Mutational analysis of a minibinder against a YokE-like PH domain

The target is a YokE-like PH domain-containing protein from Macrococcus.

Target sequence: MIKTACKIKTFNFRIVNFPGELILDTTSQLIIFNPLLEAAVNSHSIPIDEIETYRFKKSILKSKFEIYYRSEWYTFTDFTDENYLKIISYLEEIKDERHLRMT

Starting binder sequence: GLYEVFLYILRKLAKDWSEDEVKKYADAFVEEIEENIERMKRKGILTKENVKNFISYEIKSAYIKLQGEDIDEAYVYKVVEEAFEEAGYVVNN

Backbone model:
Amino acid sequence: MIKTACKIKTFNFRIVNFPGELILDTTSQLIIFNPLLEAAVNSHSIPIDEIETYRFKKSILKSKFEIYYRSEWYTFTDFTDENYLKIISYLEEIKDERHLRMT
Amino acid sequence: GLYEVFLYILRKLAKDWSEDEVKKYADAFVEEIEENIERMKRKGILTKENVKNFISYEIKSAYIKLQGEDIDEAYVYKVVEEAFEEAGYVVNN
């Protein structure tokens, strides 16, 4: 299980990046986001085999990790450590044996 | 357009920067904001106020990261409003 503190981009009433924890659970094969405060943002549970595509974007402003799942982009940014790289590496390793799509 | 908005903001807030640096960051901001404008459209929340607030949020976040110090949020919003007026930028929809 790999965990990293980060933020999720919201599009509710206000467009901001909300803090929480991104988790790779290899036992259950889930990508999980748990917000720091559940009243403001929902938690998410994304089965890895249902990810249509994912991408990592690096710019001079920020790095973003994005997952496309059920017609919605989930954007994670402001990572506090390098553990997100391990999550990306895991998805890269299984993509040849899974029907993941890349953009 | 939006590029001129960011040129104004960066020239005002990052006076020490070369023109090359200003142009590079303006390009990066345009890409980020245009993507989020598209997402705002899809969610039915695209307004002039939401775009100004989002730009202010992104500018403040970048300022803290790059300058290592905070900046007054109300001042950033004022600079964004000035930039919209000077560039003649109009939010479609």

Every structure and binding outcome described here is a computational prediction rather than a measurement.

The first variant combines K24→S in binder helix 2 with E58→R in helix 3 and is predicted to be severely damaging. In the starting design, K24 rests against target I60 and E58 forms a salt bridge with target K62. The variant cannot be placed reliably on the target, possibly because arginine turns that attraction into repulsion. The starting design remains the reference, on which mutations are made and against which they are judged.

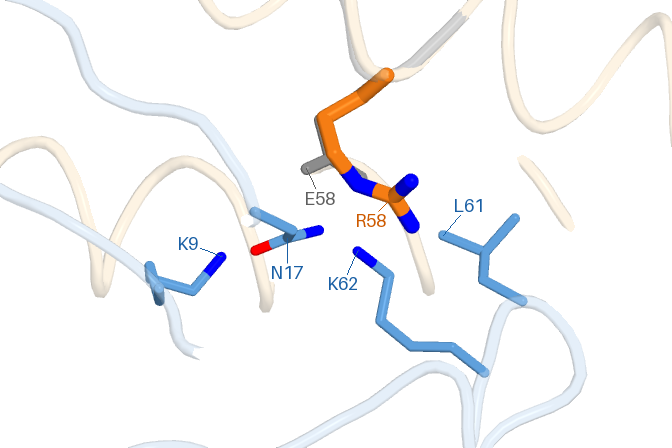
E58→R is overlaid on the earlier pose near target K9, N17, L61 and K62, with the old side chain gray, the new one orange and target residues blue. Dashes in these pictures mark polar contacts in a single prediction; some don't hold up in repeat predictions, and the text doesn't count them.

N36→D and K43→A, both in helix 2, are together predicted to be advantageous. N36 only packs against target K9, whereas D36 forms a salt bridge with it and also touches target F11. A43 gives up a salt bridge to target E72 but lies against target F11 and N12. The new charge pair is a plausible source of the gain, although neither mutation is tested alone. This variant becomes the reference.

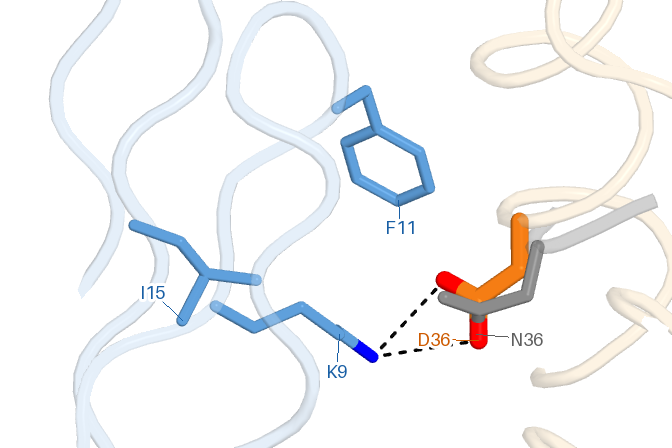
N36→D is shown with target K9, F11 and I15.

Pairing D36→L with S61→R in helix 3 is predicted to be highly damaging. Leucine cannot keep the salt bridge to target K9, and arginine adds bulk where serine only grazes target D78. No dependable binding mode emerges to show which change matters more.

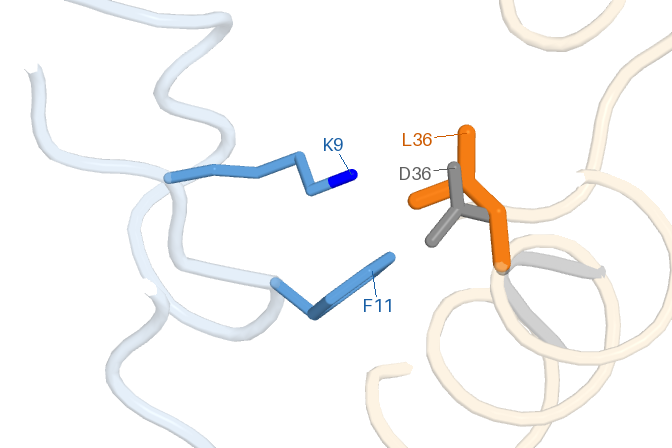
D36→L is overlaid on the earlier pose beside target K9 and F11.

The helix 2 mutations R39→N and A43→F are predicted to be damaging. Both new side chains touch target F11, but N39 lacks the arginine's salt bridge to target E66 and its packing against target W73. A salt bridge from binder E31 to target K57 also disappears. Position 39 may need a long, positive side chain to reach its partners.

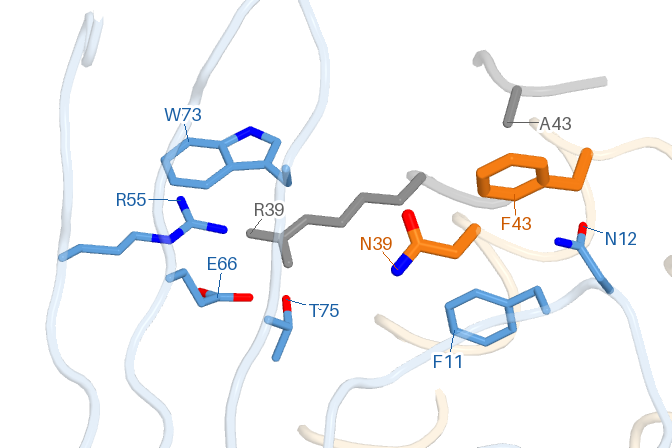
R39→N and A43→F are shown with target F11, N12, R55, E66, W73 and T75.

Introducing Y25→N and A43→V into helix 2 is predicted to be severely damaging. In the reference, Y25 covers target I60 and L61, while A43 meets target F11 and N12. The variant has no trustworthy placement. A small polar residue probably covers the aliphatic pair poorly, and the β-branched valine may also suit the helix less well than alanine.

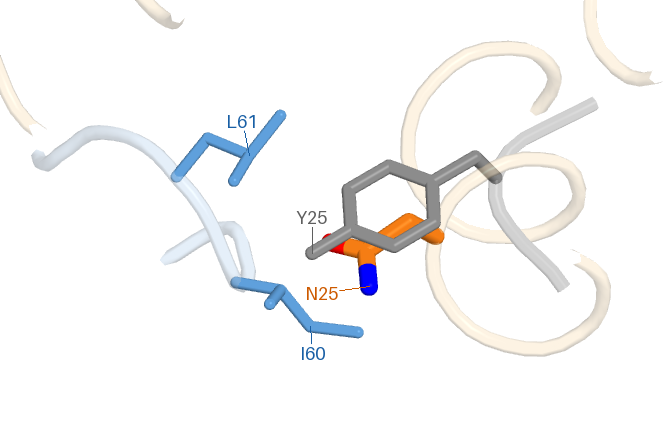
Y25→N is shown with target I60 and L61.

F29→L in helix 2, combined with F54→Y in helix 3, is predicted to be strongly damaging. L29 still touches target L61. F54 packs against target K9, F11 and V16, whereas Y54 hydrogen bonds to that lysine and meets target I15. Binder E35 loses its salt bridge to target K64, and binder A43 leaves target F11. These modest substitutions appear to shift the wider interface, though their separate effects are unknown.

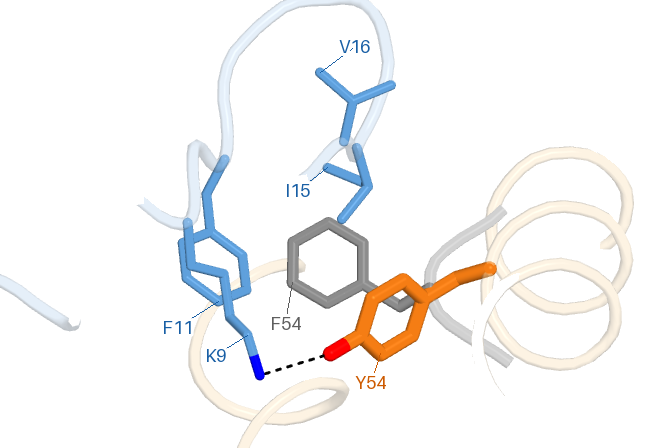
F54→Y is shown with target K9, F11, I15 and V16.

A variant carrying E32→R and A43→E in helix 2 is predicted to be highly damaging. E32 normally forms salt bridges with target K9, K62 and K64, so arginine would bring positive charge into a lysine cluster. Glutamate at 43 would put a charge beside the ring of target F11. Either could explain why no reliable complex is obtained.

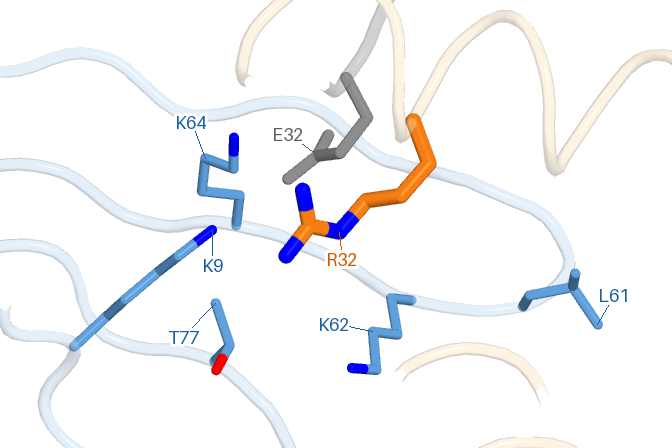
E32→R is shown with target K9, L61, K62, K64 and T77.

Together, D36→E and R39→W are predicted to be severely damaging. The longer acid pairs with target R14 instead of target K9. W39 lies against target F11 and R14, without the arginine's contacts to target E66 and W73, and binder M40 and A43 both lose target F11. Preserving the charge at 36 therefore does not guarantee the same partner.

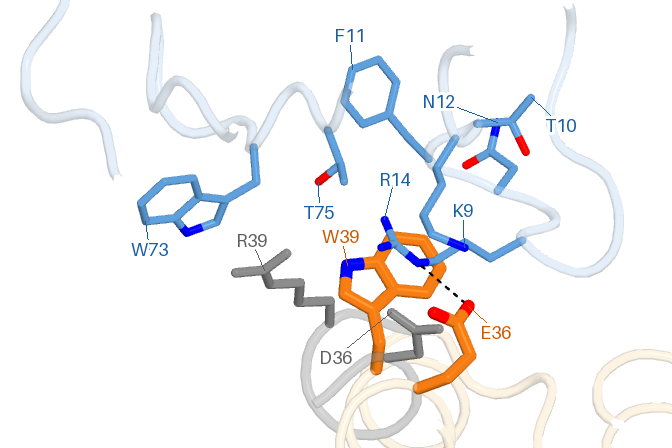
D36→E and R39→W are shown with target K9, F11, R14, W73 and T75.

K23→E in helix 2 and I45→M in the following loop are predicted to be tolerated, with essentially no net change. Neither residue at 23 engages the target consistently. Position 45 trades target F11 and R14 for target I15, suggesting some freedom in how a hydrophobic side chain sits here. Neither mutation is carried forward.

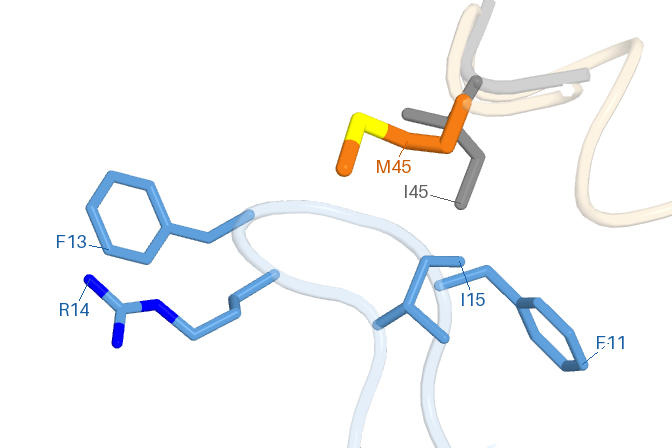
I45→M is shown with target F11, F13, R14 and I15.

On its own, F54→N is predicted to be advantageous. The ring's packing against target K9, F11 and V16 gives way to a hydrogen bond with that lysine. Binder R39 and R42 gain hydrogen bonds to target T75 and Y68, respectively, and binder M40 reaches target I15, although binder E32 loses its salt bridge to target K9. A compact amide may satisfy the lysine while letting neighboring residues settle, which the bulkier tyrosine may not allow. The variant becomes the reference.

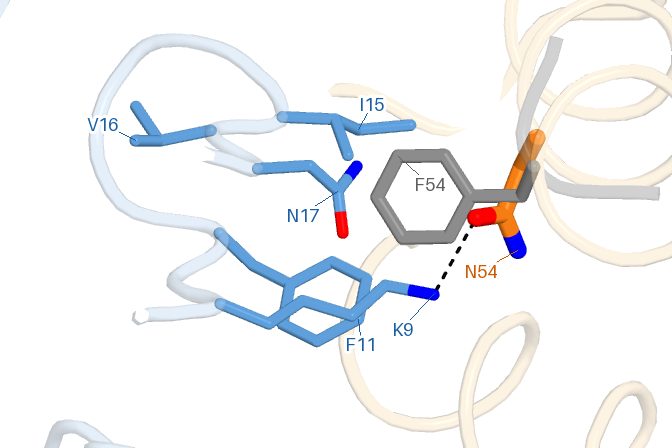
F54→N is shown with target K9, F11, I15, V16 and N17.

The single mutation D36→A is predicted to be damaging. Alanine keeps the contact with target F11 but loses the salt bridge to target K9. Binder E32 pairs with that lysine again, while binder R39 and R42 lose target W73 and Y68, respectively. This comparison isolates the aspartate and suggests that E32 cannot fully replace its charge.

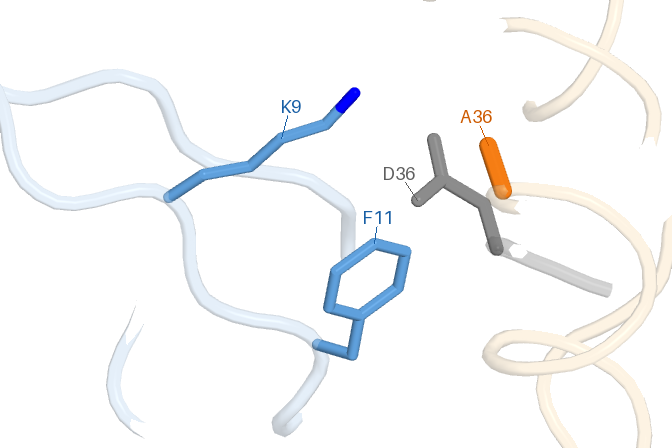
D36→A is shown with target K9 and F11.

In helix 3, Y57→I is predicted to be tolerated, leaving the design about level with the reference. Isoleucine stays against target N17 and adds target I15, while binder A43 and I45 lose target F11 and R14, respectively. The gains and losses may cancel, and the aromatic ring appears dispensable. The reference keeps Y57.

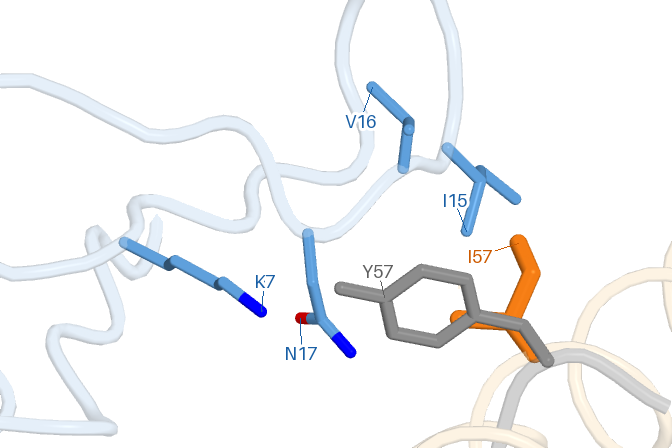
Y57→I is shown with target K7, I15, V16 and N17.

Combining R39→K and R42→E in helix 2 is predicted to be advantageous. K39 preserves the packing against target F11 and W73, the salt bridge to target E66 and the hydrogen bond to target T75. E42, like the arginine, hydrogen bonds to target Y68. The contacts do not explain the gain, since K39 now lies near target K64 as well as R55, and binder E35 loses its salt bridge to the latter. A lower net positive charge may suit this basic surface. Both mutations enter the reference.

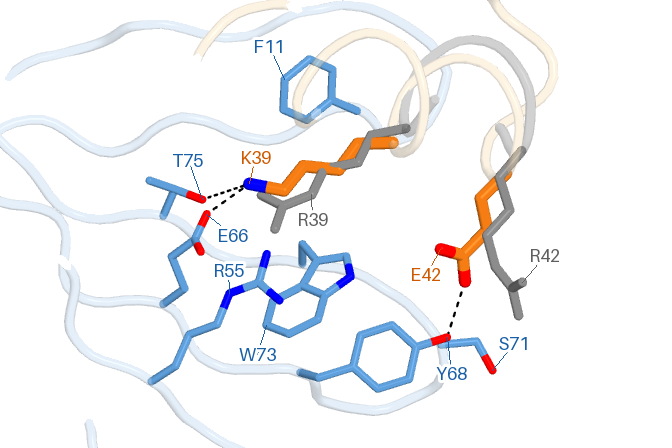
R39→K and R42→E are shown with target F11, R55, E66, Y68, W73 and T75.

Y25→I with N54→M is predicted to be strongly damaging. I25 still covers target I60 and L61, but M54 exchanges the hydrogen bond to target K9 for packing against target I15. Binder E32 also loses target K64, and binder K39 its hydrogen bond to target T75. Removing the amide is a plausible cause, though a contribution from I25 cannot be excluded.

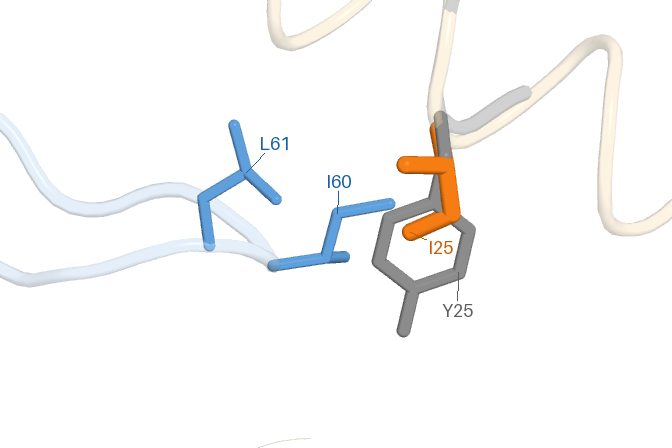
Y25→I is shown with target I60 and L61.

When E31→N in helix 2 accompanies E58→H, the effect is predicted to be severely damaging. Position 31 has no persistent target contact in either design. E58 forms salt bridges with target K9 and K62, whereas histidine offers only a hydrogen bond to the former. Binder E32 loses its salt bridge to target K62 as well, probably leaving that lysine poorly compensated.

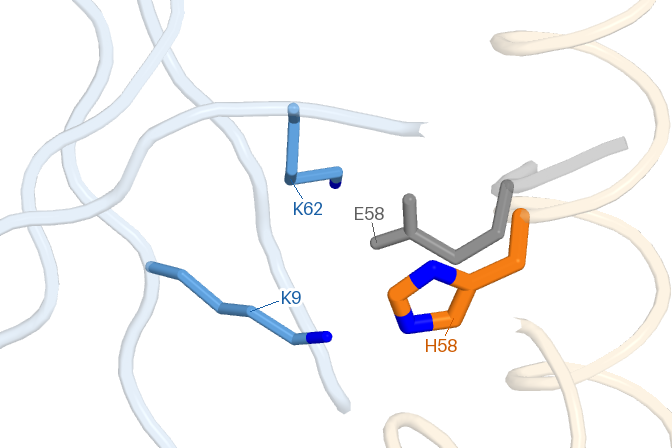
E58→H is shown with target K9 and K62.

The pair K24→Q and E58→D is predicted to be damaging. Q24 still rests on target I60, and D58 retains the salt bridges to target K9 and K62, so the contacts offer no clear explanation. The shorter acid may reach the lysines with poorer geometry, or glutamine may be less suitable at 24.

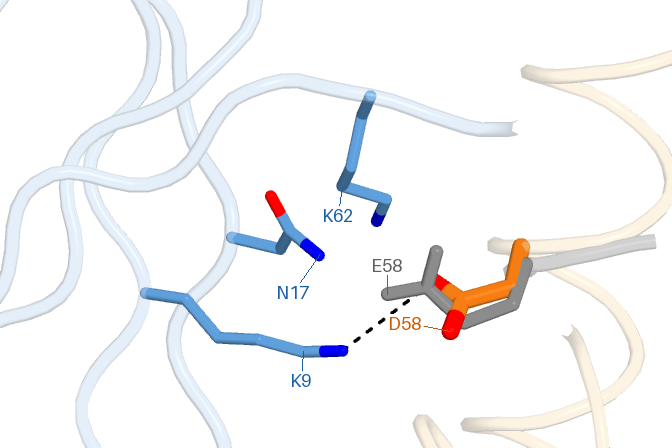
E58→D is shown with target K9, N17 and K62.

E42→K and N54→A are jointly predicted to be highly damaging. The hydrogen bonds to target Y68 and K9 both vanish, and neither new residue finds a lasting partner. Binder Y57 gains a hydrogen bond to target K7, which apparently does not compensate. The added positive charge at 42 may compound the loss.

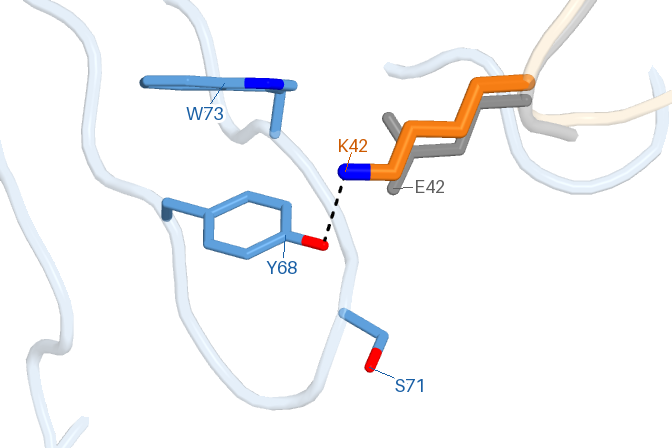
E42→K is shown with target Y68, S71 and W73.

The helix 2 mutation E35→D is predicted to be tolerated, with no appreciable gain or loss. Aspartate keeps the salt bridges to target K57 and K64, adds one to target R55 and remains near the like-charged target E66. Binder E32 meanwhile loses target K64, which may offset the new pairing. The reference keeps E35.

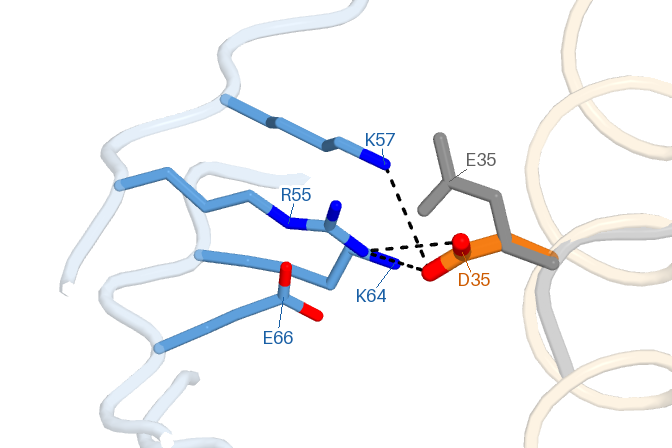
E35→D is shown with target R55, K57, K64 and E66.

The best design carries N36→D, R39→K, R42→E, K43→A and F54→N. It is predicted to be far better than the starting binder, and its interface is modelled with confidence.

Final binder sequence: GLYEVFLYILRKLAKDWSEDEVKKYADAFVEEIEEDIEKMKEAGILTKENVKNNISYEIKSAYIKLQGEDIDEAYVYKVVEEAFEEAGYVVNN

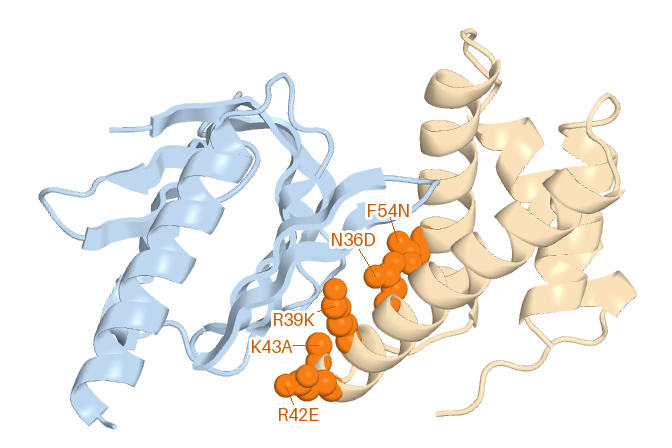
The final complex is shown with the target pale blue, the binder pale orange and the side chains that differ from the start as orange spheres.

The predictions favor a binder that presents acidic side chains to the target's lysines. Binder D36 pairs with target K9, E58 with target K9 and K62, E32 with target K62 and K64, and E35 with target K57 and K64. Either acid serves at 35, whereas aspartate at 36 and glutamate at 58 are the best-supported choices. Position 54 favors a small polar residue, asparagine, that hydrogen bonds to target K9. A long, positive side chain at 39 reaches target E66 and W73, and lysine there does well alongside glutamate at 42, which hydrogen bonds to target Y68.

The favored designs also cover the hydrophobic patches flanking these charges. Binder K24, Y25, A28 and F29 supply nonpolar surface to the patch formed by target I60 and L61, while binder M40, the small A43 and I45 gather around target F11. Methionine at 45 and isoleucine at 57 are tolerated. The predictions argue against removing or reversing the negative charge at 32, 36 or 58, placing a small polar residue at 25, dropping the positive charge at 39, enlarging the alanine at 43, or replacing the asparagine at 54. Most of these cautions come from paired mutations, and the preferences for D36 and N54 have the most direct support.